A tryptophan, the next-to-last residue of the chain, is the most distinctive feature of this site on a Nudix hydrolase domain-containing protein from Bacilli. Around it lie short helices, loops and strands bearing both nonpolar and charged side chains.

Target sequence: MSRTIPVELTNMIMIENSTTKEVLVEDRKNPSWPGVTFPGGHIETNETIVASVIREAYEETGLTVINPTLVGIKEWPIQDGARYIVMLFKATNYQGEIHSGREGEIFWTTRDALKNMQTPETFMEMLPVFDTLEISELALSASIEGRRQTTWL

Starting minibinder: EYTEYEKRKKGDKEVEVNLPRTKSGRLLFWLKVKLGKDEFYNWALLDKDATEEEIEKVYEKARKEVKEFFKKHGVDDDDLFRRR

Every structure and binding effect described here comes from computation, and none has been measured at the bench. The binder has 84 residues, so all residues below with numbers over 100, including that tryptophan, W152, are the target's. Each round is compared with the reference, the best design so far, which is initially the starting minibinder.

## Round 1: Positions 5 and 45

What follows from Y5->H with L45->H? Y5, in the binder's first strand, grazes Q149, while L45, in the fourth, rests against E134.

Result: The pair is predicted to weaken binding greatly. The variant cannot be placed reliably on the target, and the two effects cannot be separated here.

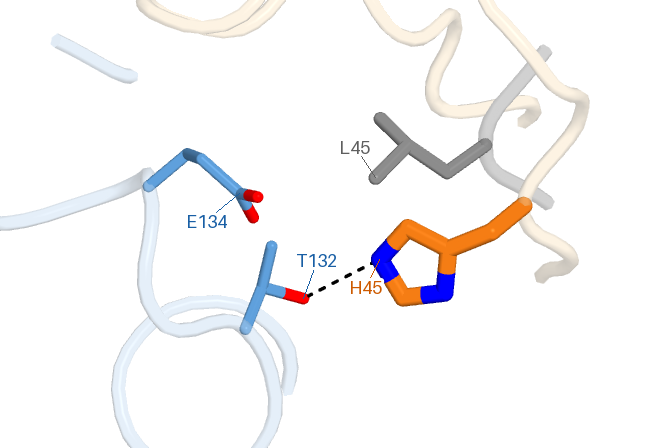
L45->H beside T132 and E134, with the old side chain gray, the new one orange and target residues blue. The close-ups each come from a single predicted structure, whose polar contacts are dashed; the text counts only contacts that most of the models share.

## Round 2: Two prolines

How do L28->P and Y41->P fare together? L28, in the third strand, lies against I135 and W152, and Y41, in the fourth, against M124.

Result: The design ranks much lower, with no dependable binding arrangement. Proline lacks the backbone NH used in strand pairing, so either change could disturb the sheet as well as remove a nonpolar contact.

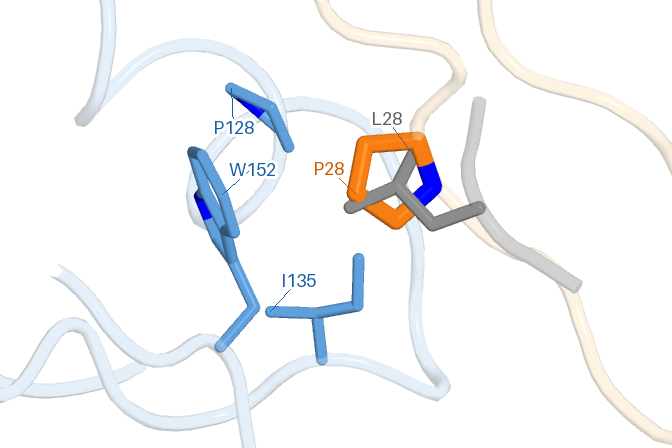
L28->P with P128, I135 and W152.

## Round 3: Position 30

What does W30->R do? From the third strand, W30 touches M124, E125, P128 and W152.

Result: This change is expected to hurt, and the binder's placement becomes uncertain. Arginine might pair with E125, but probably covers this mostly nonpolar patch less well than a ring.

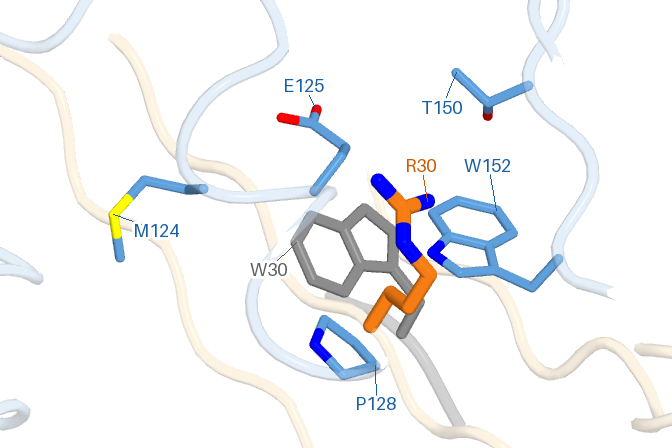
W30->R amid M124, E125, P128, T150 and W152.

## Round 4: Position 43

What is the effect of W43->F? This fourth-strand tryptophan covers P128, D131 and T132.

Result: The variant ranks lower. Its contacts cannot be read with confidence, though the smaller ring may span too little of this surface.

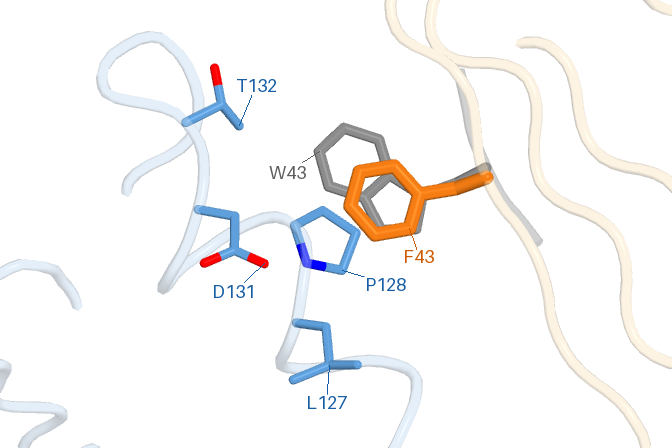
W43->F near L127, P128, D131 and T132.

## Round 5: Positions 40 and 45

What comes of F40->I with L45->V? Both sit in the fourth strand, F40 against K115 and L45 against E134.

Result: Binding is predicted to weaken, and no trustworthy pose emerges. Both replacements are nonpolar but smaller, so either may fall short of its partner.

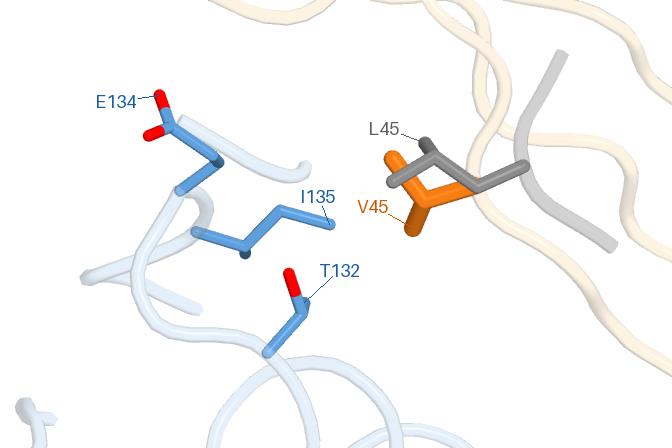
L45->V beside T132, E134 and I135.

## Round 6: Position 28

How does the design respond to L28->Q alone? The leucine contacts I135 and W152.

Result: The change is expected to hurt badly, leaving the binding arrangement unresolved. A polar amide is probably a poor match for these hydrophobic neighbors.

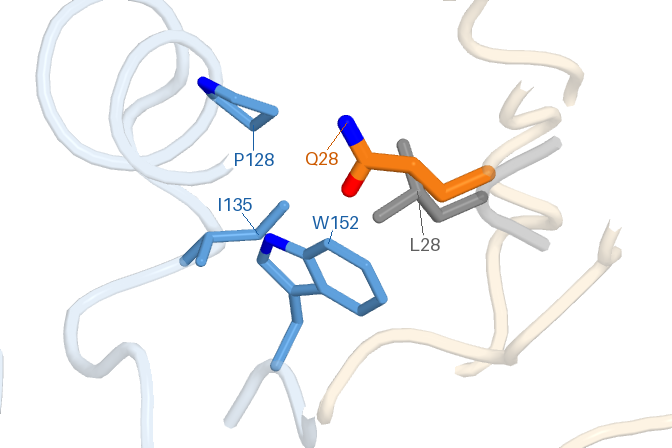
L28->Q with P128, I135 and W152.

## Round 7: Position 22

What happens with T22->W? In the second strand, T22 hydrogen-bonds to E134 and nestles against E134 and I135.

Result: It ranks lower, without a reliable placement. Tryptophan removes the hydroxyl and may be too bulky here.

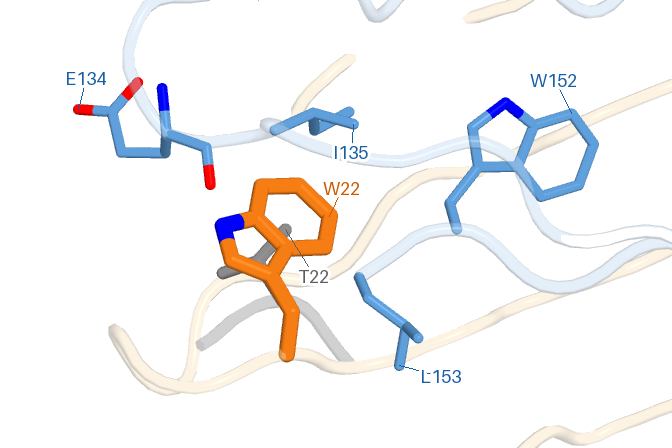
T22->W near E134, I135, W152 and L153.

## Round 8: Positions 26 and 34

What do R26->L and K34->L do together? Both are in the third strand, where R26 leans on E134 and K34 just brushes E121.

Result: Predicted binding weakens sharply, and the pose is in doubt. Each change removes a positive charge near a target glutamate, a plausible cost that cannot be assigned to either alone.

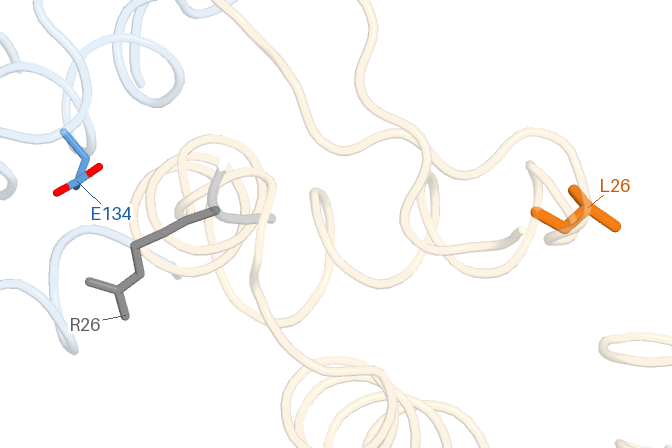
R26->L beside E134, with the variant overlaid on the earlier design's pose.

## Round 9: Position 20

What does P20->Q bring? This second-strand proline makes only glancing contact with W152.

Result: The change is predicted to strengthen binding, and the variant becomes the reference. Q20 lies against W152 and hydrogen-bonds to its backbone. Glutamine's reach and amide group likely let it use an exposed strand edge that proline cannot.

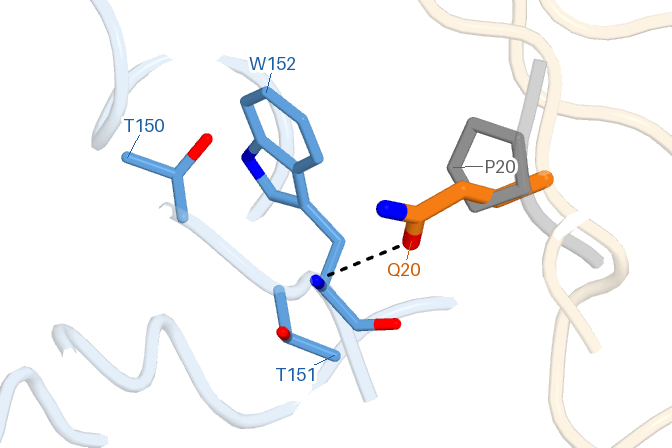
P20->Q alongside T150, T151 and W152.

## Round 10: Position 45

How does L45->H fare by itself? In the new reference, L45 touches T132 and E134.

Result: It ranks far lower. H45 hydrogen-bonds to T132 but leaves E134. Elsewhere, R26 loses E134, L28 loses I135, and W43 trades D131 for K115 and M124, while S24 gains contact with E134. The binder seems to shift, at a cost the new hydrogen bond does not repay.

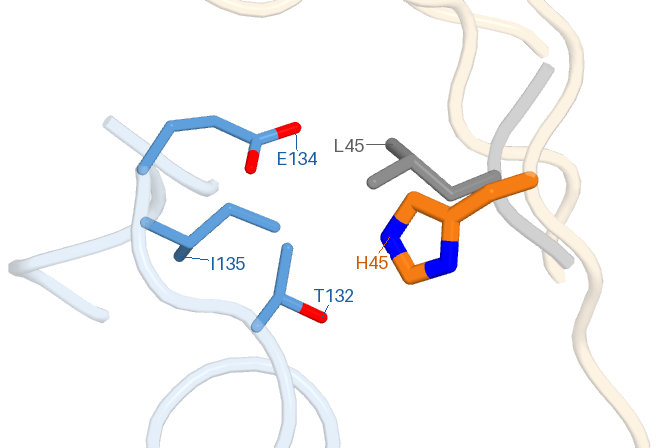
L45->H beside T132, E134 and I135.

## Round 11: Positions 30 and 42

What follows from W30->F with N42->D? W30 covers M124, E125, P128 and W152, and N42, in the fourth strand, hydrogen-bonds to K115.

Result: The pair is expected to help greatly, and both changes enter the reference. F30 keeps the same partners, while D42 forms a salt bridge with K115. R26 now forms one with E134, which loses its hydrogen bond to S24 and its contact with L45. Better charge pairing is a likely contributor, though neither change is tested alone.

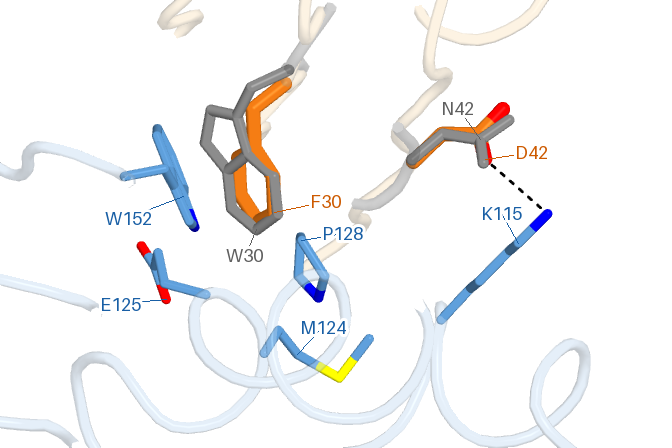
W30->F and N42->D with K115, M124, E125, P128 and W152.

## Round 12: Positions 43 and 72

What about W43->F with K72->A? W43 now lies over L127, P128 and D131, and K72, in the binder's helix, hydrogen-bonds to N116.

Result: Together they are predicted to weaken binding. F43 retains L127 and P128 but misses D131, and A72 has no lasting target contact. The smaller ring's shorter reach fits round 4, although the lost hydrogen bond may also matter.

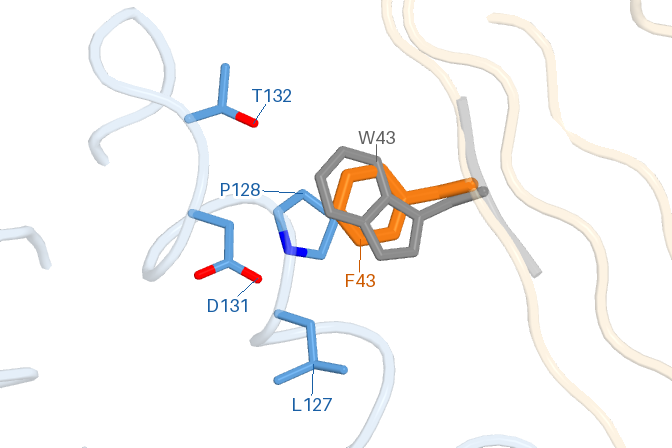
W43->F near L127, P128, D131 and T132.

## Round 13: Positions 9 and 40

How do K9->E and F40->V fare? K9, in the first strand, sits near the like-charged R147, and F40 rests on K115 and N116.

Result: The variant ranks lower. E9 finds no steady partner, and V40 keeps only K115. The K72 bond to N116 and the R26 salt bridge disappear, although T22 and S24 gain hydrogen bonds to E134. Valine may be too small, but its effect is not isolated.

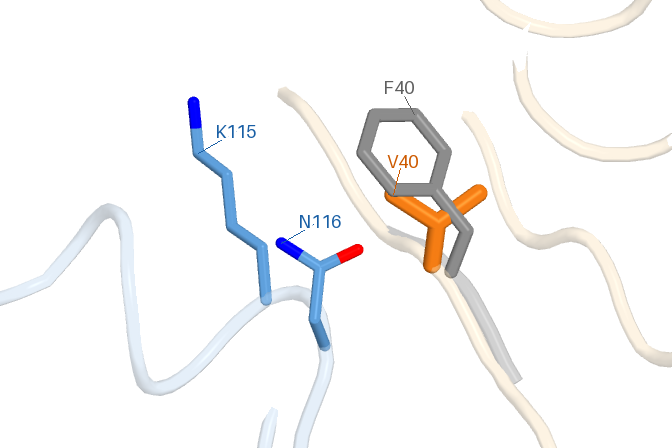
F40->V beside K115 and N116.

## Round 14: Positions 30 and 40

What happens when F30->Y accompanies F40->V? F30 contacts M124, E125, P128 and W152, while F40 contacts K115 and N116.

Result: This combination is expected to hurt severely. Y30 hydrogen-bonds to E125 and keeps W152, but leaves M124 and P128, and V40 again misses N116. Q20 loses a hydrogen bond to the T150 backbone, and R26 its salt bridge. The larger drop than in round 13 suggests that the hydroxyl draws the ring off its nonpolar patch, though the rounds also differ at position 9.

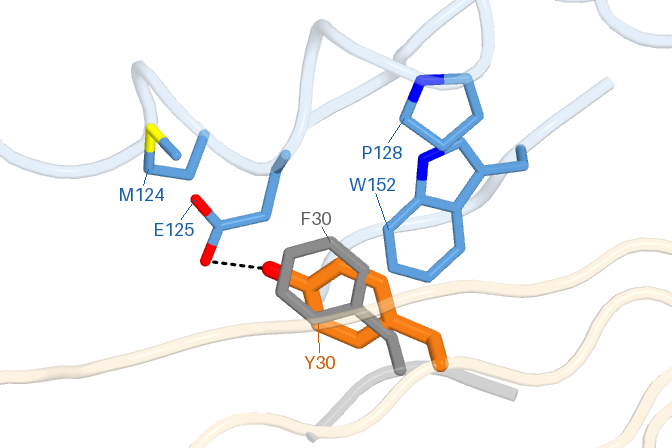
F30->Y amid M124, E125, P128 and W152.

## Round 15: Positions 7 and 39

What do K7->R and E39->S do? K7, in the first strand, is close to the like-charged R147. E39, in the fourth, skims K115, N116, M117 and T119.

Result: The design ranks higher and becomes the reference. R7 now lies against R147 despite their shared charge, perhaps because flat guanidinium groups can stack. S39 stays marginal and no longer reaches T119. These contacts do not settle which change is responsible.

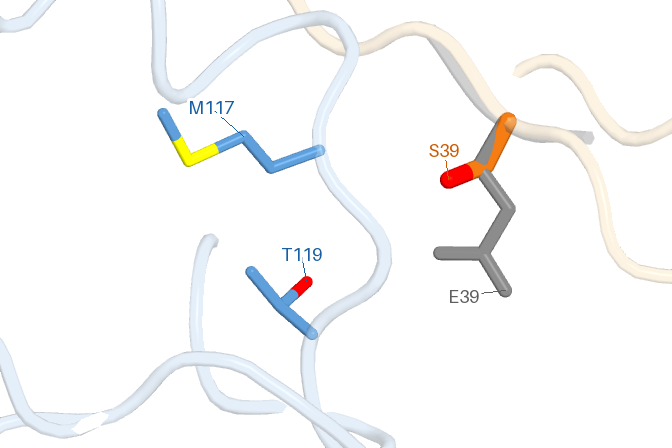
E39->S near M117 and T119.

## Round 16: Positions 28 and 34

What comes of L28->I with K34->H? L28 now touches P128 and W152, and K34 forms a salt bridge with E121.

Result: Predicted binding is essentially unchanged, so the reference stays. I28 keeps both contacts, consistent with a need for hydrophobic bulk. H34 has no steady partner, and K32 also loses its bridge to E121, suggesting that those bridges matter little here.

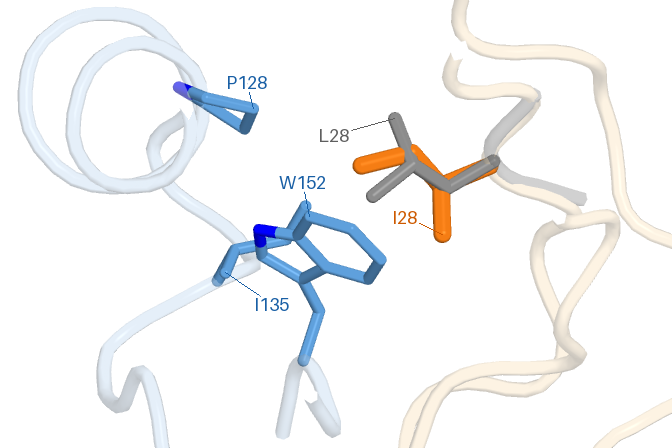
L28->I with P128, I135 and W152.

## What this target wants

The best design is that of round 15, which carries K7->R, P20->Q, W30->F, E39->S and N42->D. It ranks far above the start, and its interface is predicted with confidence.

Final sequence: EYTEYERRKKGDKEVEVNLQRTKSGRLLFFLKVKLGKDSFYDWALLDKDATEEEIEKVYEKARKEVKEFFKKHGVDDDDLFRRR

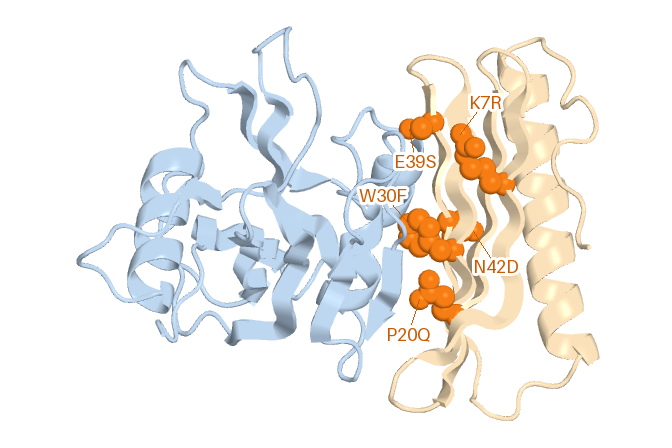
The whole final complex, with the target pale blue, the binder pale orange and side chains that differ from the start as orange spheres.

The predictions favor a hydrophobic center over M124, P128 and W152, with leucine or isoleucine at binder position 28 and phenylalanine at 30. Beside it, they favor tryptophan at 43 reaching D131, leucine at 45 against T132, and a large ring at 40 over K115 and N116. In the model, Y41 touches M124 and forms a backbone hydrogen bond with K115.

Around that center, the favored design matches polar partners. Q20 bonds to the backbone of T150 and W152, D42 pairs with K115, R26 with E134, and K32 with E125. R147 is met by Y5, R7 and E16.

The predictions argue against glutamine at 28, arginine at 30, histidine at 45, tryptophan at 22 and a smaller ring at 43. On the weaker evidence of paired changes, they also disfavor prolines at 28 and 41, tyrosine at 30, smaller side chains at 40, and removing the positive charges at 26 and 34 together. A new hydrogen bond is not expected to pay when it comes at the cost of existing packing.